The site on this DUF4926 domain-containing protein from Oxalobacteraceae poses a problem of mixed chemistry. Its strands and loops set carboxylates beside aromatic and aliphatic side chains, so a binder must cover greasy surface without stripping water from charges it cannot compensate.

Target sequence: MKTKKFEQYDVVRVLEVRAAIGALDDAFNLRAPAIGDVATIIEVYTSPPGYEFECSDGNGITQWLMAFSPEDVDLELVKQ

The starting design is a helical minibinder of 69 residues: NRLREYRRRLLETVDEVEGEDPREIRRALRKFALRELQAQGIDVEEFIRYVERNPSDFVAAAEEFLARQ

Backbone model:
Amino acid sequence: MKTKKFEQYDVVRVLEVRAAIGALDDAFNLRAPAIGDVATIIEVYTSPPGYEFECSDGNGITQWLMAFSPEDVDLELVKQ
Amino acid sequence: NRLREYRRRLLETVDEVEGEDPREIRRALRKFALRELQAQGIDVEEFIRYVERNPSDFVAAAEEFLARQ
């Protein structure tokens, strides 16, 4: 799991978040990431390694947009 | 009118980006699209892709895309 690489547009469930500091410093975000959230990887970074996530609610309203280093989240692939 | 308002909001969003880092510019464009365009049925990924075709003048590219909607 922690060594698994994810690809752009993978849909993942957030299983653990170790570094969400600053999510609410971005006024765009309506709330901080939470365990159980389903998010889409909208970008994969390499320098430094990381992922950009977008989480939307059931009506398509974006709840948060945030980048994490791979070591700061545990993810489960929901859909590719 | 509508295009002028979009241009103003886009410029406000992008002006918050320090420097010309493409990663930060793309993030700003995505925030703009999610906030201003998605509720109108405009495809956010299509918008980003279109604008990135002309990275030297992304505001003009954004206006061109929006005029076609």

Every structure and binding effect here is computed, a plausible estimate rather than a measurement.

## Design 1: I25V and K31R

With I25V and K31R in the binder's second helix, predicted affinity decreases. Both substitutions are conservative, and neither this design nor the start settles into a reliable pose, so contacts cannot explain the difference. The start remains the incumbent.

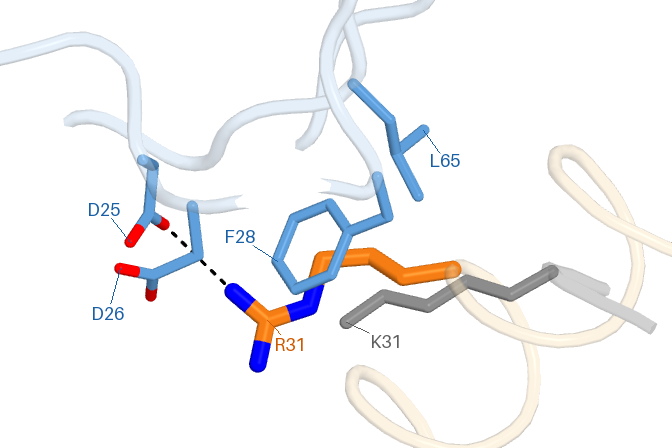
K31R with target D26, F28 and L65, the old side chain in gray, the new in orange and the target's residues in blue. Only one of the repeated predictions is pictured each time, with dashes for its possible hydrogen bonds; the description keeps to bonds found in a majority of the models.

## Design 2: R27K and R35Q

The predicted effect of R27K with R35Q is negative. Helix 2 gives up two guanidinium groups and one positive charge, but there is still no trustworthy interface to interpret.

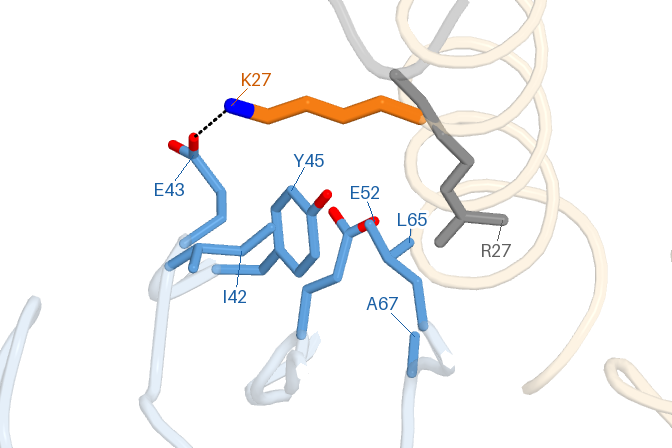
R27K with target E43, Y45, E52 and L65.

## Design 3: R23M and K31R

Pairing R23M with K31R decreases predicted affinity. Methionine removes a charge from helix 2, and the binder's placement stays uncertain.

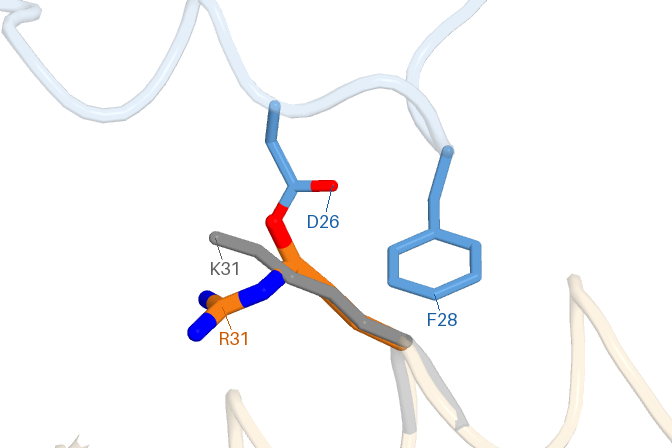
K31R with target D26 and F28, the old binder superposed on the new pose.

## Design 4: K31F and L34K

K31F and L34K trade charged and hydrophobic character across one helical turn, and predicted affinity decreases. No convincing pose emerges to say why.

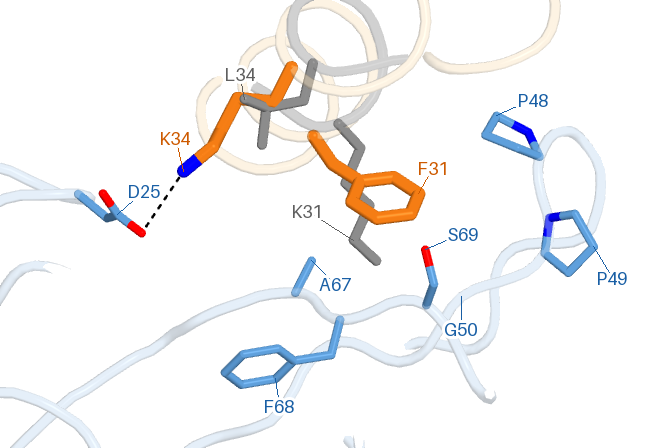
K31F and L34K with target P48, A67 and F68, the old binder superposed on the new pose.

## Design 5: R30L and S56G

With R30L in helix 2 and S56G in a loop, predicted affinity increases greatly. The binder now has a defined pose, in which its L30 rests against target I42. Leucine plausibly suits this hydrophobic spot better than arginine, whose charge is costly to bury. Binder G56 makes no lasting target contact, though glycine could let the loop adopt otherwise strained angles. The credit cannot be divided, and both substitutions pass into the new incumbent.

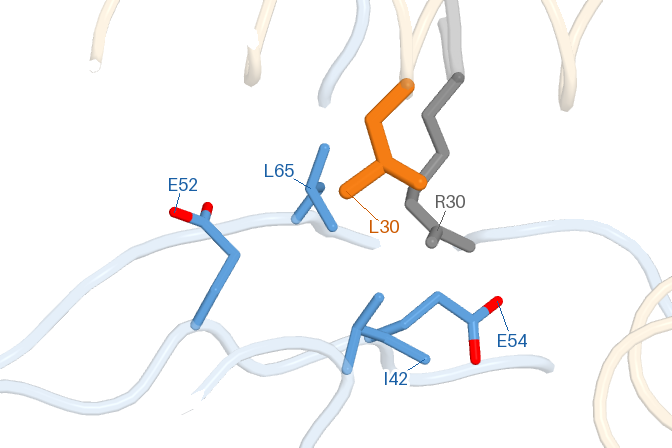
R30L with target I42, E52, E54 and L65.

## Design 6: R23A and K31L

R23A with K31L has a strongly negative predicted effect. In the incumbent, binder R23 lies against target Y45 and P48 and hydrogen-bonds to the proline's backbone. Binder K31 forms a salt bridge with target D26 while touching target F28 and L65. Each residue thus offers both a hydrocarbon stem and a polar tip. The replacements lack those tips, which may be why the pose is lost.

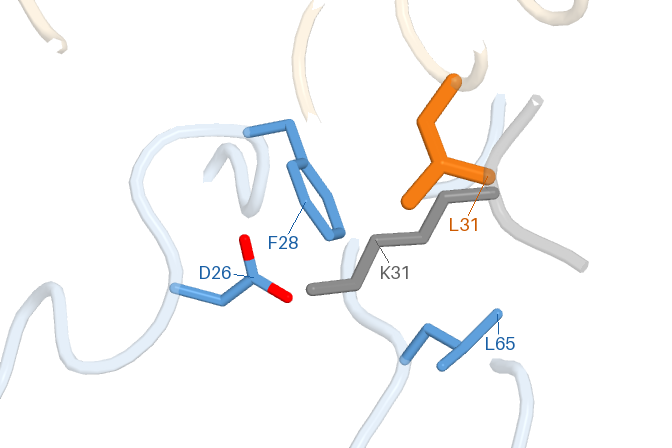
K31L with target D26, F28 and L65.

## Design 7: K31R and Q38E

For K31R with Q38E, predicted affinity decreases sharply. Binder Q38, further along helix 2, normally contacts target I61 and hydrogen-bonds to the side chain and backbone of target T62. Glutamate cannot donate a hydrogen bond and brings negative charge toward an acidic target. Arginine keeps the charge at binder position 31 but changes its shape. Either could account for the now uncertain docking.

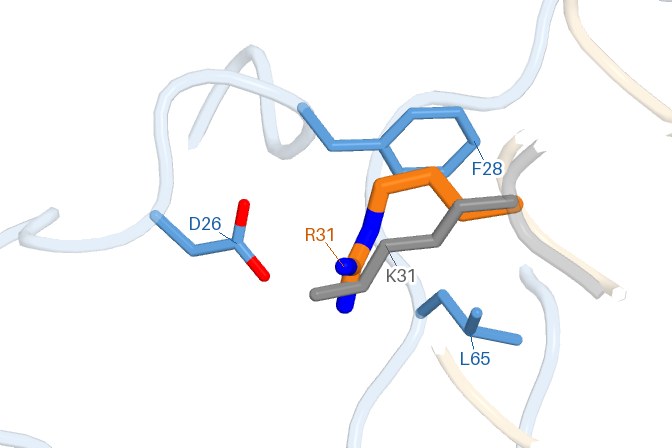
K31R with target D26, F28 and L65, the variant superposed on the earlier pose.

## Design 8: K31T and R49K

Combining K31T with R49K gives a large decrease in predicted affinity, and no reliable pose. Threonine is short and neutral, so it cannot reproduce the salt bridge to target D26. Binder R49, in helix 3, sits near the like charge of target K79, and lysine would preserve that repulsion. K31T is the likelier cause, though it is not isolated here.

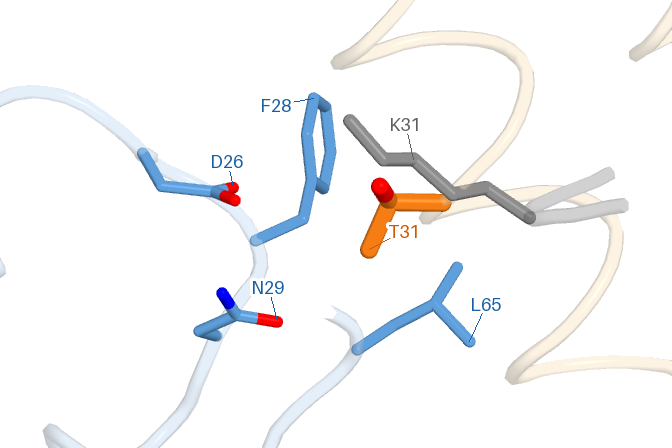
K31T with target D26, F28, N29 and L65.

## Design 9: Q38E and V51I

When Q38E comes with V51I, the predicted effect is strongly negative and the placement becomes unreliable. Binder V51, in helix 3, leans on target Y9, where isoleucine might crowd the ring. A second loss involving Q38E casts suspicion on an acid beside target T62, without proving the point.

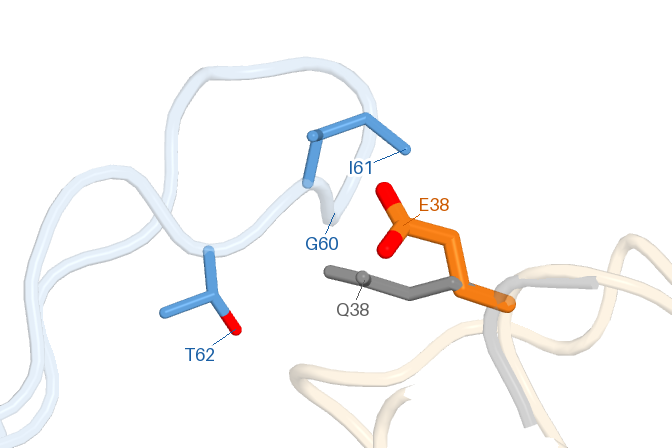
Q38E with target G60, I61 and T62, the variant superposed on the earlier pose.

## Design 10: L34S and Q38S

L34S and Q38S together decrease predicted affinity steeply. The incumbent's L34 covers target F28, and its Q38 reaches target I61 and T62. Serine is probably too small for either job and is also a poorer helix former. No defined pose survives.

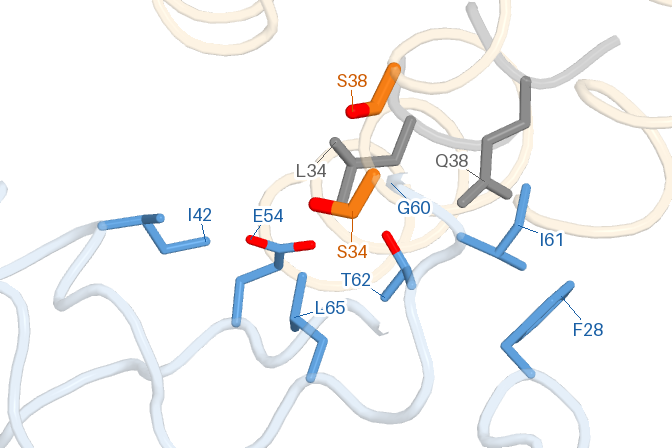
L34S and Q38S with target F28, I61, T62 and L65.

## Design 11: R27F

On its own, R27F decreases predicted affinity. Binder R27 forms a salt bridge with target E52 and hydrogen-bonds to the backbone of target L65. Phenylalanine packs against both residues and the pose holds, but packing apparently does not repay the lost polar bonds.

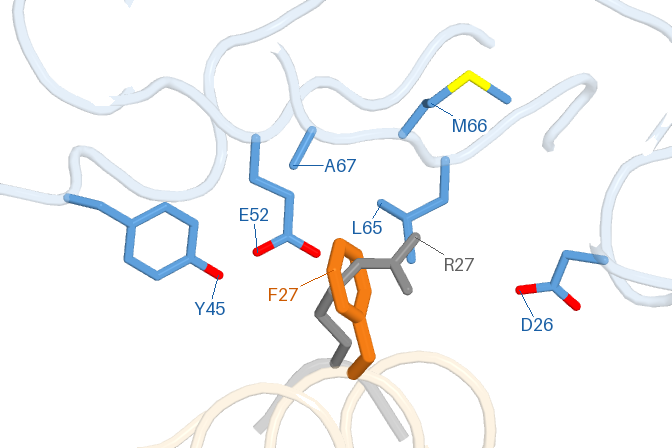
R27F with target D26, Y45, E52 and L65.

## Design 12: R26F

The predicted effect of R26F is strongly negative. Binder R26 lies against target E43, and with phenylalanine there the binder no longer docks convincingly. A flexible cation is presumably a much better neighbour for that carboxylate than a nonpolar ring.

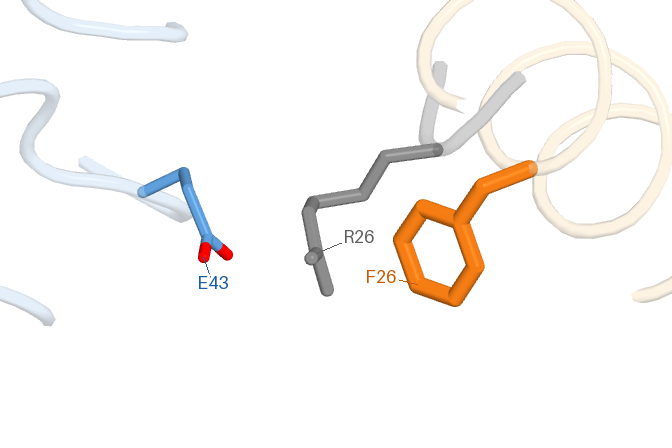
R26F with target E43, the variant superposed on the earlier pose.

## Design 13: L30R and I42L

With the reversion L30R and the binder loop substitution I42L, predicted affinity decreases greatly. The incumbent's own I42 only grazes target G60, whereas its L30 packs against target I42. Losing the pose as arginine returns supports a need for a hydrophobic residue at position 30, although the loop change may contribute.

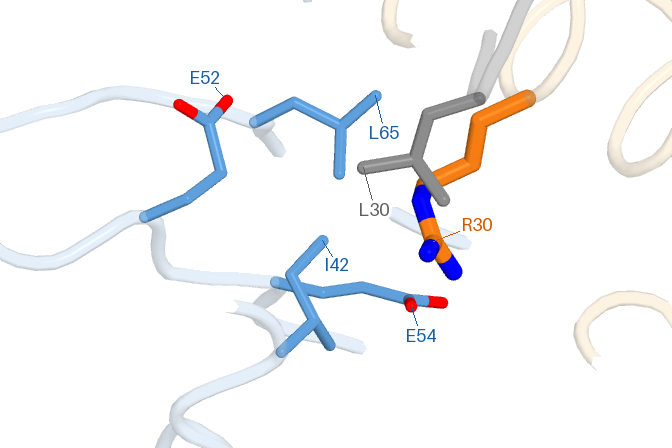
L30R with target I42, E52, E54 and L65.

## Design 14: I48Y

I48Y, in helix 3, increases predicted affinity. Isoleucine touches only target Y9, while tyrosine also reaches target T40 and I42 and hydrogen-bonds to target E54. A ring tipped with a hydroxyl seems well matched to a hydrophobic patch bordered by an acid. Elsewhere, binder F58 gains contact with target Y9, while hydrogen bonds to the backbone of target G60 and T62 disappear. This design becomes the incumbent.

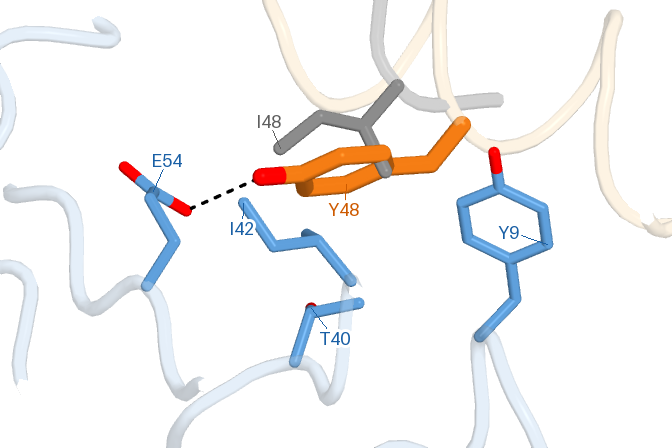
I48Y with target Y9, T40, I42 and E54.

## Design 15: F58I

After F58I in helix 4, predicted affinity decreases. Phenylalanine spans target Y9 and I42, but isoleucine retains only Y9, and binder R26, L30 and L34 also lose some packing. The ring's reach probably helps seat the wider interface.

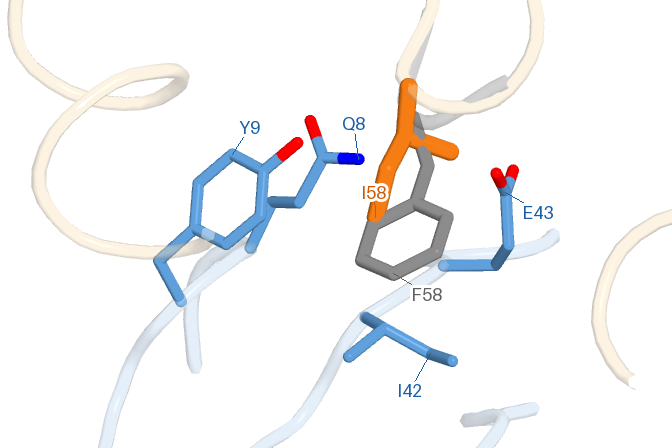
F58I with target Q8, Y9, I42 and E43.

## Design 16: K31N

K31N alone has a strongly negative predicted effect, leaving no dependable pose. Asparagine has neither the charge to pair with target D26 nor the long stem to lie across target F28 and L65. Position 31 evidently matters by itself, though charge and length are not separated.

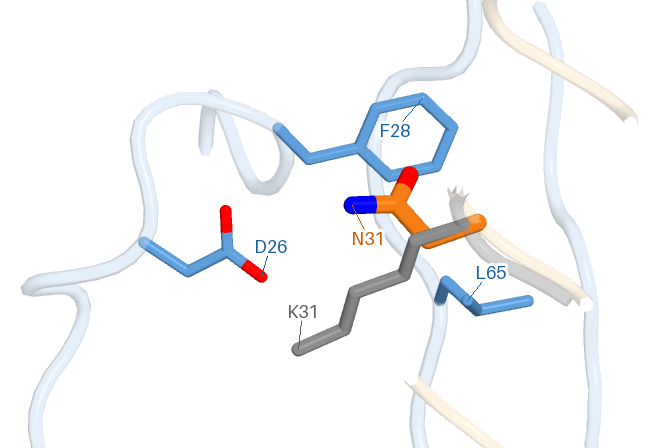
K31N with target D26, F28 and L65, the variant superposed on the earlier pose.

## Design 17: R23I and R27F

R23I with R27F decreases predicted affinity sharply. The arginines' hydrogen bonds to the backbone of target P48 and L65 become impossible, as does the salt bridge to target E52, and the pose is lost. R27F alone keeps a pose in design 11, which implicates R23I, although the incumbent has since changed.

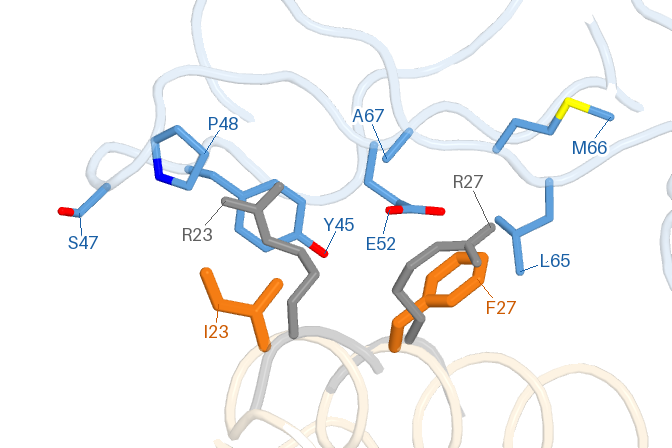
R23I and R27F with target Y45, P48, E52 and L65.

## Design 18: D43N and R68A

For D43N in a loop and R68A in helix 4, the predicted effect is positive. Binder D43 has no persistent target contact, whereas N43 brushes target G58, N59 and G60. Position 68 makes no stable contact either way. Elsewhere, binder R27 gains a salt bridge to target D26, binder V44 meets target G60, and binder G56 gains a backbone hydrogen bond to target Y9, while binder L30 and Y48 shed some packing.

Neutralizing the aspartate may ease the loop's approach to an acidic target, but neither substitution is tested alone. Both are carried forward.

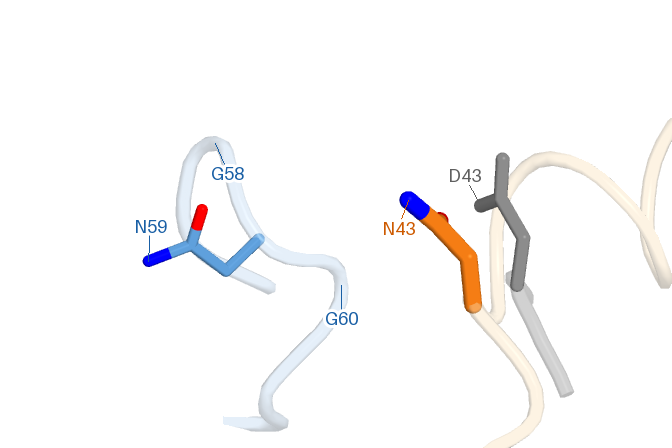
D43N with target G58, N59 and G60.

## Design 19: R27H and P55Y

With R27H and P55Y, predicted affinity decreases. Histidine hydrogen-bonds to target E52 and touches target L65, but, being shorter and mostly neutral, it gives up the salt bridges to target D26 and E52. In the binder's loop, P55 skims target Y9 while tyrosine finds no lasting partner. The salt bridge from binder E52 to target K79 also goes, and either substitution may share the blame.

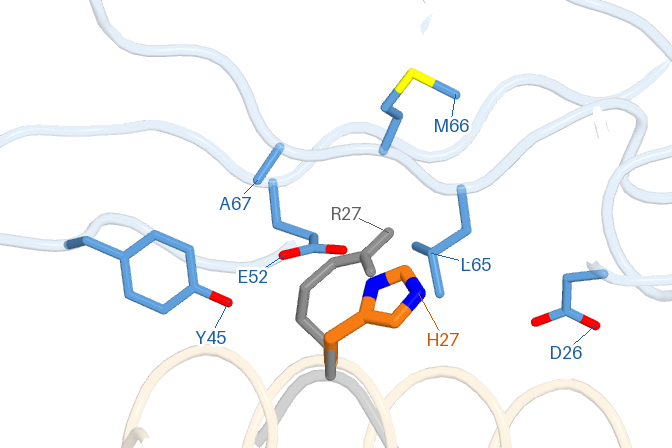
R27H with target D26, Y45, E52 and L65.

## What this target wants

The best overall is design 18, which carries R30L, D43N, I48Y, S56G and R68A. Its interface is confidently modelled, and its predicted affinity is far above that of the start.

Final sequence: NRLREYRRRLLETVDEVEGEDPREIRRALLKFALRELQAQGINVEEFYRYVERNPGDFVAAAEEFLAAQ

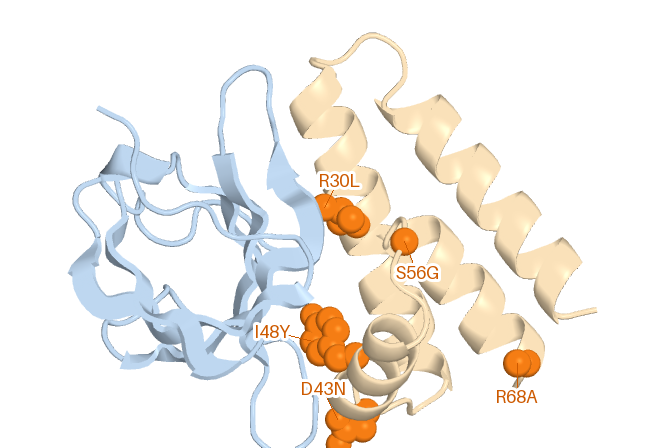
The final complex, with the target in pale blue, the binder in pale orange and side chains that differ from the start as orange spheres.

The predictions favor a second helix that sets long cations beside hydrophobic residues. Binder R23 lies on target Y45 and P48, and binder R26, R27 and K31 pair with the target's E43, E52 and D26. Lysine is the safest choice at 31, since even arginine, tried only alongside other substitutions, never accompanies a gain. Leucines at binder positions 30 and 34 cover target I42, F28 and L65, and a neutral glutamine at 38 meets target I61.

Beyond that helix, they favor aromatic reach: a tyrosine at binder position 48 that covers target T40 and I42 and bonds to target E54, and a phenylalanine at 58 spanning target Y9 and I42. Binder G56 and N43 belong to favorable pairs, with their individual worth unresolved.

The changes to avoid, by these predictions, are shortening the interfacial cations or making them purely hydrophobic, shrinking the packing residues, and probably placing a charge at binder position 30 or an acid at 38.